Side-chain edits in a minibinder against thioredoxin-dependent peroxiredoxin

The site considered here on thioredoxin-dependent peroxiredoxin, an enzyme that reduces peroxides, posed a problem of mixed chemistry. Aromatic rings and methionines lay among hydroxyl groups, exposed backbone and positively charged side chains, so a binder had to cover nonpolar surface while accommodating polar neighbors. All structures and binding effects described here were computed rather than measured, and experiments might show something different.

Target sequence: MMQAAETQKQPAAGTPAPDFSLTTSDGSQISLKDYRGKWVVLYFYPKDFTSGCTMEARNFQRDLAKFEQADAVVLGVSVDTAQSHKDFCAKEGLNFKLLADPDAKVSTEYGSVMDYKGATLAARNTFIVNPKGEIAKVYIGVKPADHSEQVLKDLAELKKS

Starting binder, 63 residues: QSKETRLKFQWALEDFRALAEGSITNEADIKDFLKFMRKQEGYFDDDAERMLKRYLKEILKKQ

A model of the two together, with the target as the first chain:
Amino acid sequence: MMQAAETQKQPAAGTPAPDFSLTTSDGSQISLKDYRGKWVVLYFYPKDFTSGCTMEARNFQRDLAKFEQADAVVLGVSVDTAQSHKDFCAKEGLNFKLLADPDAKVSTEYGSVMDYKGATLAARNTFIVNPKGEIAKVYIGVKPADHSEQVLKDLAELKKS
Amino acid sequence: QSKETRLKFQWALEDFRALAEGSITNEADIKDFLKFMRKQEGYFDDDAERMLKRYLKEILKKQ
């Protein structure tokens, strides 16, 4: 008897970050490997236009210049379409890219999915990927309010290594 | 605070519209959505739940 595929665990710190290629909010296609040489803050979130996702995105936008000064790129991932992401970025004034994962393939590979009424959504998890493409830090069950500031602190500590 | 509670209710309405609008057809659907919100959103406390539940029940009556 074939069961549904077991939910993947999050990639562990110290291991290669699973690569992917996704359409962004501006219509371009990007791969994680395009960001070698930079730090990547890769955050997963359930749904565009929801209050928690809006707070999380606004806080990353507030801190975006600090991430850029740290040679870090912020990328958000949800199962929403690229068009939804474009609209969400326009409404909230976001200058970082949101990535469309409508089949939840990448979210699943990052162990970052949840279900609501049979629909698969991305779970609120964040990964810091170092310039070599390895997972440097994993955040599970993120609370939006203080998350961006905590990521900045942790990024600063990681860069000292 | 009355303002804080109103803000949480507005967030709850935004979340309902984004996640479940059009999918609430009975009391069980309300219960399922409220349970999901309690698990997923830290702001979604007893006050926010009570106000959203009241709103959703009124929507059902008008259908």
């Amino acid at each position: 008897m074939m069961q549904a595929a077991e939910t993947q665990k999050q990639p562990a710190a110290g291991t290669p970050a699973p690569d992917f290629s996704l359409t962004t909010s501006d219509g371009s296609q990007i791969s994680l490997k395009d960001y070698r040489g930079k730090w990547v803050v890769l955050y997963f979130y359930p749904k565009d236009f929801t209050s928690g996702c809006t707070m999380e995105a606004r806080n990353f936008q507030r801190d975006l210049a600090k991430f850029e000064q740290a040679d870090a790129v912020v990328l958000g991932v949800s199962v929403d379409t690229a068009q939804s992401h474009k609209d969400f970025c326009a409404k909230e004034g976001l200058n970082f890219k949101l990535l469309a994962d409508p089949d939840a393939k990448v979210s699943t590979e990052y162990g970052s999915v949840m279900d609501y009424k049979g629909a698969t959504l991305a779970a609120r998890n964040t990964f810091i990927v170092n310039p070599k493409g390895e997972i440097a830090k994993v955040y599970i069950g993120v609370k939006p309010a203080d998350h961006s500031e905590q990521v900045l602190k942790d990024l600063a500590e990681l860069k000292k290594s | 605070q009355s303002k804080e509670t109103r803000l949480k209710f507005q967030w709850a309405l935004e979340d309902f519209r984004a996640l479940a609008e059009g999918s609430i057809t009975n009391e069980a659907d309300i219960k399922d959505f409220l349970k999901f919100m309690r698990k997923q959103e830290g702001y979604f406390d007893d006050d926010a739940e009570r106000m959203l539940k009241r709103y959703l029940k009124e929507i059902l009556k008008k259908q």

In the starting model, the binder's first helix lay against target Lys47, Thr50 and Ser51, and its second against target Met114, Tyr116 and Lys117. Each round made edits to the running best binder and was compared with it. Edits were carried forward only when the variant scored above the running best.

Round 1 combined Asp15Ser, Leu19Val and Tyr43Gln. In the first helix, Asp15 had rested on target Thr50 and hydrogen-bonded to Ser51, including its backbone, while Leu19 had touched target Lys47 and Thr50. Tyr43, in a loop, had grazed target Ser51. The predicted effect was negative. No reliable bound arrangement emerged; losing the aspartate's hydrogen bonds was a plausible cause, but the three edits could not be separated.

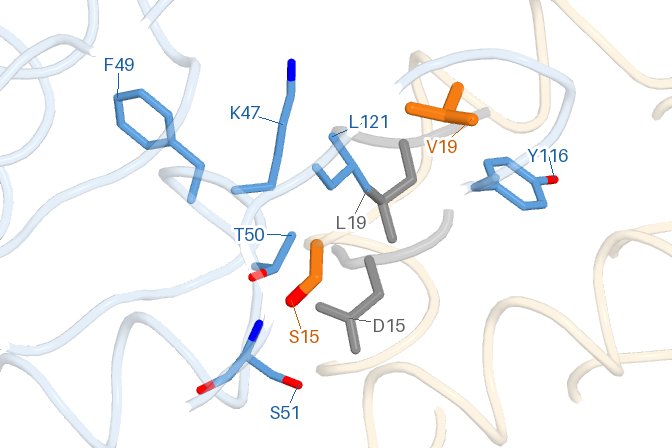
Asp15Ser and Leu19Val are overlaid on the earlier pose near target Lys47, Thr50 and Ser51, with old side chains gray, new ones orange and target residues blue. Dashes in these pictures mark polar contacts in a single prediction; the description keeps to bonds found in a majority of the models.

Round 2 made Asp29Glu in the second helix, where the aspartate had formed a salt bridge with target Lys117. Predicted affinity was about the same. The longer glutamate only brushed the lysine, suggesting that a close ion pair contributed little.

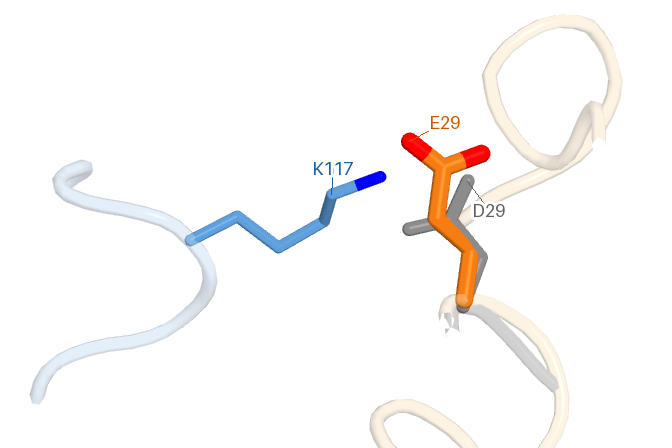
Asp29Glu is shown beside target Lys117.

Round 3 tested Glu14Asn in the first helix, where the glutamate had made marginal contact with target Phe49 and Ser51. The edit was computed to be favorable and was carried forward. Asn14 hydrogen-bonded to the backbone of target Phe49, probably because its short amide, unlike a carboxylate, could donate as well as accept hydrogen bonds.

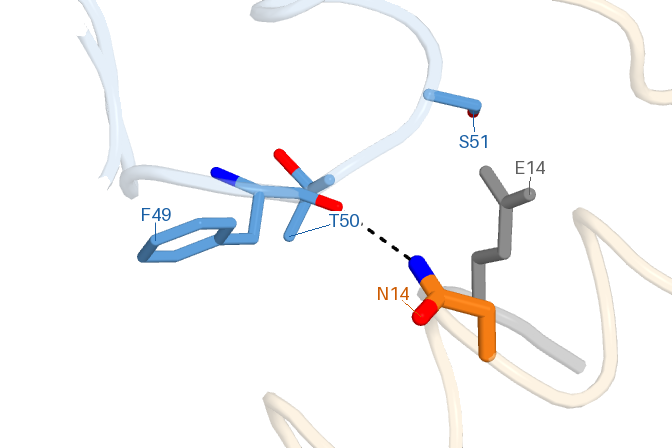
Glu14Asn is shown with target Phe49, Thr50 and Ser51.

Round 4 introduced Phe36Trp in the second helix, where the phenyl ring had lain against target Met114 and Tyr116. The variant scored below the running best. It could not be placed with confidence, and the larger indole may have fitted this patch poorly.

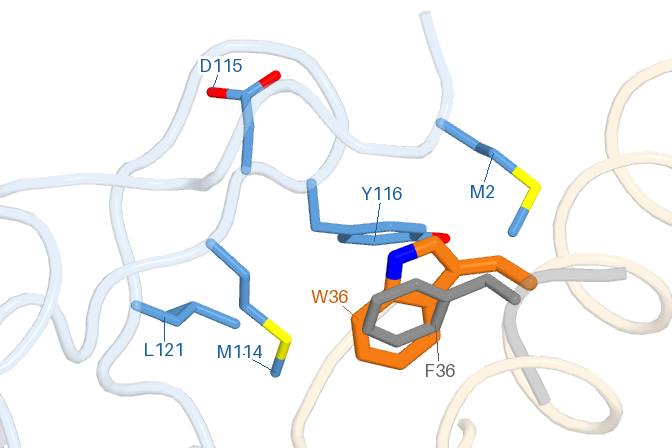
Phe36Trp is shown near target Met114, Tyr116 and Leu121.

Round 5 joined Ser23Glu, Asp29Arg and Phe36Val. Loop residue Ser23 had skimmed target Lys117, Asp29 had paired with that lysine, and Phe36 had covered target Met114 and Tyr116. Predicted affinity was far lower, with no dependable model of the complex. Charge repulsion and lost aromatic contact could both have contributed.

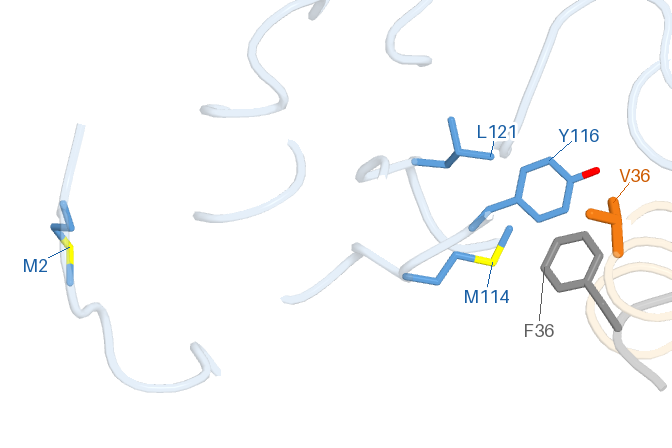
Phe36Val is shown near target Met114, Tyr116 and Leu121.

Round 6 combined Leu19Val, Asp29Asn and Glu41Lys. Leu19 had touched target Lys47 and Thr50, and Asp29 target Lys117, whereas loop residue Glu41 had no consistent partner in the running best. The set was predicted to weaken binding greatly. The binder's placement was uncertain, but valine may have reached less far, and the loss of two acids, one replaced by lysine, probably suited this basic surface poorly.

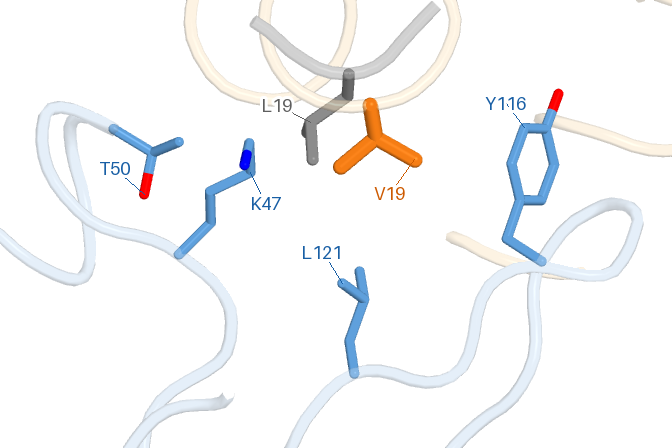
Leu19Val is shown with target Lys47, Thr50, Tyr116 and Leu121.

Round 7 made Gln40Trp at the end of the second helix, where glutamine had leaned on target Met114. The edit was computed to be strongly unfavorable. No trustworthy geometry resulted, so crowding by the rigid indole remained an inference.

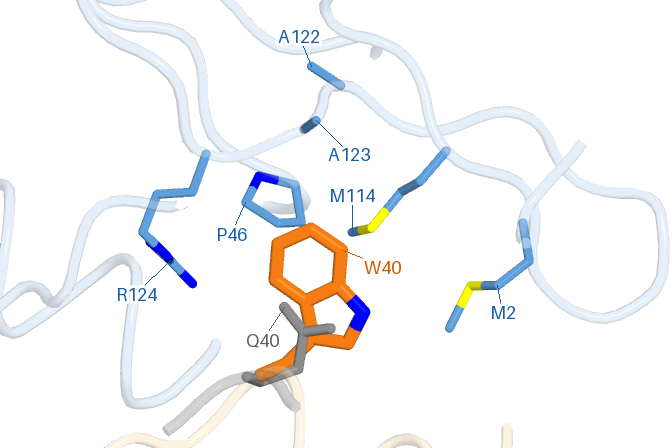
Gln40Trp is overlaid on the earlier pose near target Pro46, Met114 and Arg124.

Round 8 tested Phe36Ala, removing the ring that had met target Met114 and Tyr116. Predicted affinity was lower, and the binder found no well-defined position. Since both tryptophan and alanine scored below it, phenylalanine seemed to offer a suitable amount of nonpolar surface without excess bulk.

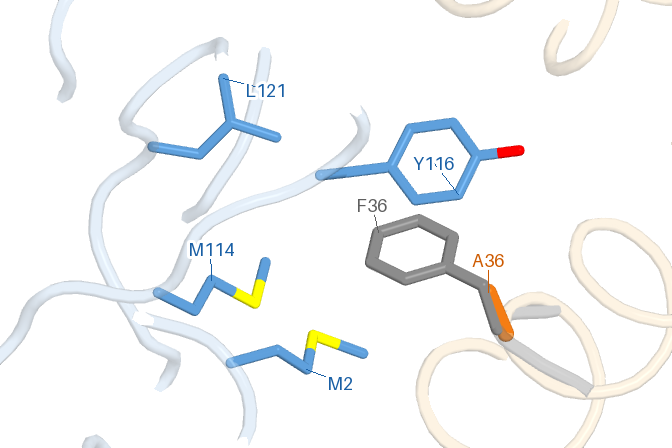
Phe36Ala is overlaid on the earlier pose near target Met114 and Tyr116.

Round 9 introduced Leu7Glu early in the first helix, where leucine had made no lasting contact with the target. The predicted effect was roughly neutral. Glutamate also found no partner, consistent with a position outside the interface.

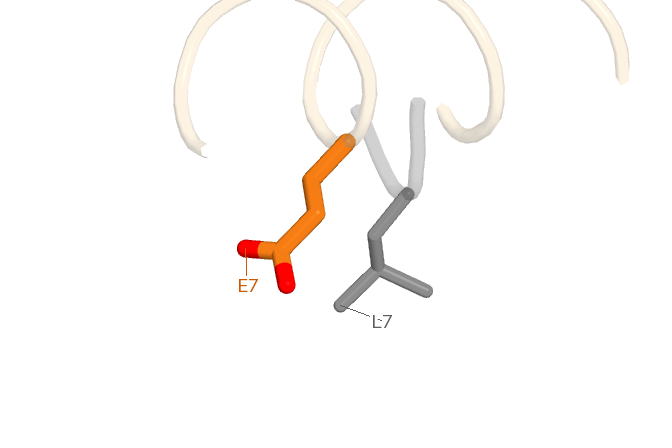
Leu7Glu is shown with no target residue near enough to draw.

Round 10 made Ala18Leu in the first helix, where the methyl group had scarcely reached target Lys47 and Thr50. The variant scored far above the running best and replaced it. Leu18 settled against target Phe49 and Thr50, apparently burying nonpolar surface that alanine had been too short to cover.

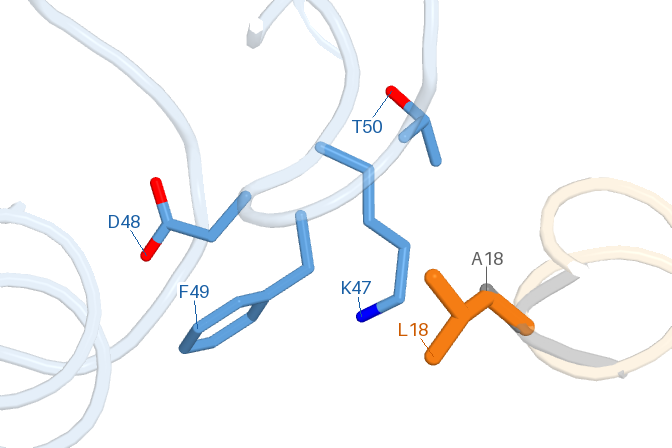
Ala18Leu is shown with target Lys47, Asp48, Phe49 and Thr50.

Round 11 combined Phe16Val, Gln40Asn and Asp47Glu. Binder Phe16 and Asp47, in the first and third helices, had no regular target partners, while Gln40 had touched target Met114 and hydrogen-bonded through its own backbone to target Arg124. The predicted effect was negative. Asn40 kept the methionine contact but lost the hydrogen bond, and binder Tyr43 lost its contact with target Ser51. Shrinking Phe16 might also have loosened the binder's fold, although no edit could be singled out.

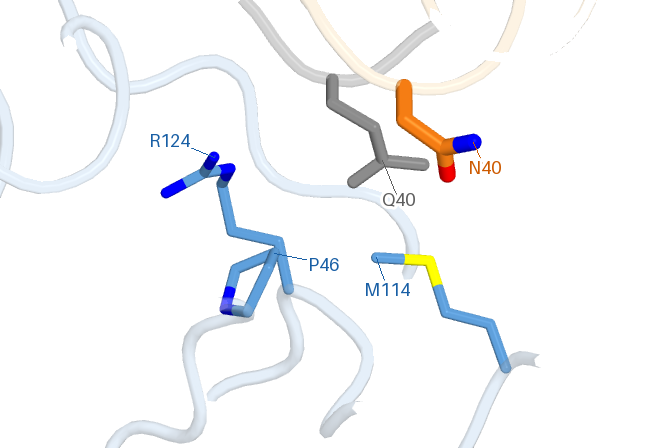
Gln40Asn is shown with target Pro46, Met114 and Arg124.

Round 12 joined Leu19Phe, Ser23Lys and Glu41Gln. Leu19 had lain against target Lys47 and Thr50, Ser23 by now rested on target Lys117, and Glu41 had grazed target Gly52. Predicted affinity was higher, and all three edits were kept. Phe19 retained leucine's partners and added target Pro46 and Leu121, Lys23 stayed against target Lys117, and Gln41 brushed target Gly141, Lys143 and Pro144. Elsewhere, binder Leu18 reached target Lys47, and binder Asp32 gained a salt bridge to target Lys117. The ring's broader coverage was a likely contributor, though it was not tested alone.

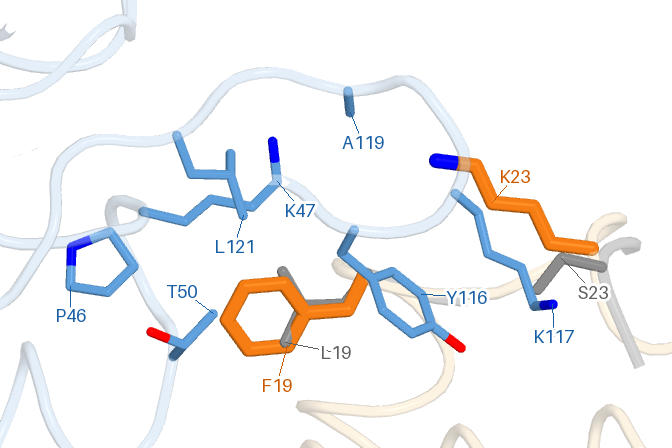
Leu19Phe and Ser23Lys are shown with target Pro46, Lys47, Thr50, Lys117 and Leu121.

Round 13 tested Gln40Asn by itself. The glutamine now made only glancing contact with target Pro46, Met114, Arg124 and Pro144. The variant scored about level with the running best and was not kept. Asn40 met target Met114 and made a backbone hydrogen bond to target Arg124, and binder Gln41 bonded to the backbone of target Gly52, but binder Asp32 lost its salt bridge. These changes may have offset one another, and the result hinted that the other edits had caused the decline in round 11.

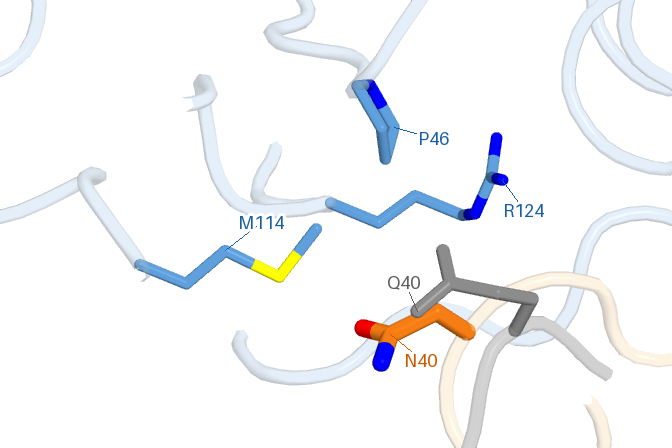
Gln40Asn is shown beside target Pro46, Met114 and Arg124.

Round 14 made Asp29Arg, replacing the acid that had lain against target Lys117 in a salt bridge. The edit was predicted to weaken binding sharply. No credible complex was obtained, and repulsion between arginine and lysine was the simplest interpretation.

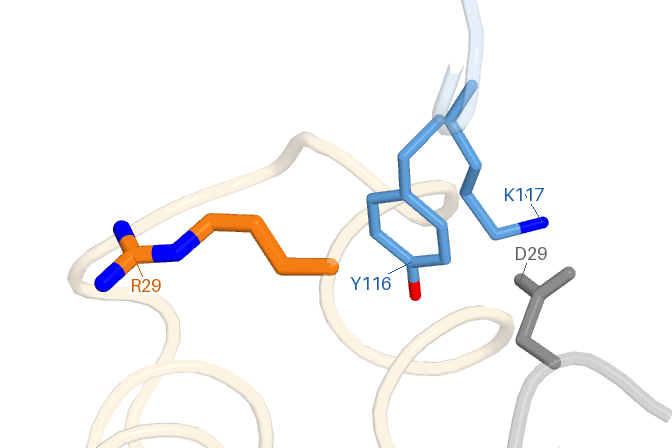
Asp29Arg is overlaid on the earlier pose near target Tyr116 and Lys117.

Round 15 combined Phe19Leu, Ile24Glu and Tyr43Thr. Phe19 had spanned target Pro46, Lys47, Thr50 and Leu121, loop residue Ile24 had skimmed target Tyr116, and Tyr43 had covered target Ser51 and Met55. The variant scored far below the running best, and the binder shifted on the target. Leu19 now met target Lys47 and Tyr116, Glu24 grazed target Lys117, and Thr43 had no stable partner. Binder Glu21 gained a salt bridge to target Lys47 and binder Phe36 reached target Pro46, but binder Trp11, Asn14 and Leu18 parted from target Thr54, Phe49 and Lys47, respectively. Removing two aromatic rings may have unseated the first helix, although the new glutamate could also have contributed.

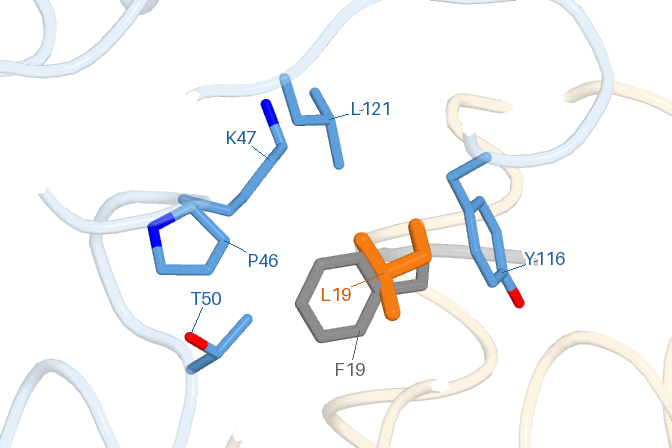
Phe19Leu is shown with target Pro46, Lys47, Thr50, Tyr116 and Leu121.

Round 16 introduced Asp29Ala, deleting the carboxylate that had paired with target Lys117. Predicted affinity was essentially unchanged, and aspartate was retained. Ala29 hardly reached the lysine, so the salt bridge appeared dispensable, perhaps because binder Asp32 lay nearby. The penalty for arginine therefore probably came from its charge or bulk.

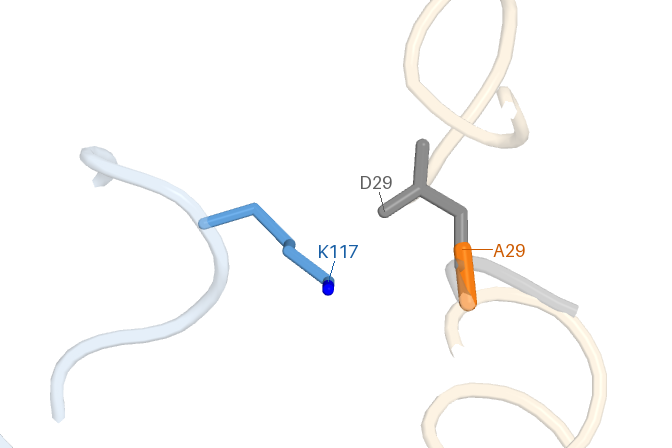
Asp29Ala is shown beside target Lys117.

The best design overall came from round 12. It carried Glu14Asn, Ala18Leu, Leu19Phe, Ser23Lys and Glu41Gln, scored far above the start, and had a confidently predicted interface.

Final sequence: QSKETRLKFQWALNDFRLFAEGKITNEADIKDFLKFMRKQQGYFDDDAERMLKRYLKEILKKQ

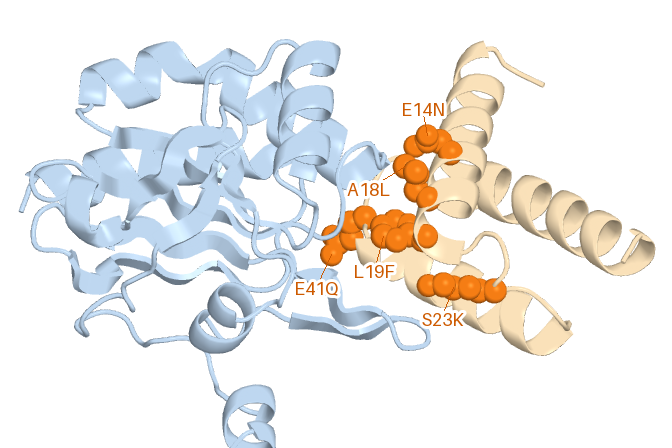
The whole final complex is shown with the target pale blue, the binder pale orange and side chains that differ from the start as orange spheres.

The predictions favored a first helix that covered target Pro46 to Thr50 with substantial nonpolar side chains: leucine at binder position 18 and, on the evidence of combined edits, phenylalanine at 19. Beside them, the short polar binder residues Asn14 and Asp15 hydrogen-bonded to the backbone of target Phe49 and Ser51, while aromatic Trp11 and Tyr43 lay on the adjoining target helix. On the binder's second helix, the predictions favored phenylalanine at 36 against target Met114 and Tyr116, a modest amide at 40, and an acidic or small neutral residue at 29, opposite target Lys117. They disfavored arginine at 29, tryptophan at 40, either enlarging or removing the ring at 36, and the sets of edits that shortened position 19 along with other interface changes.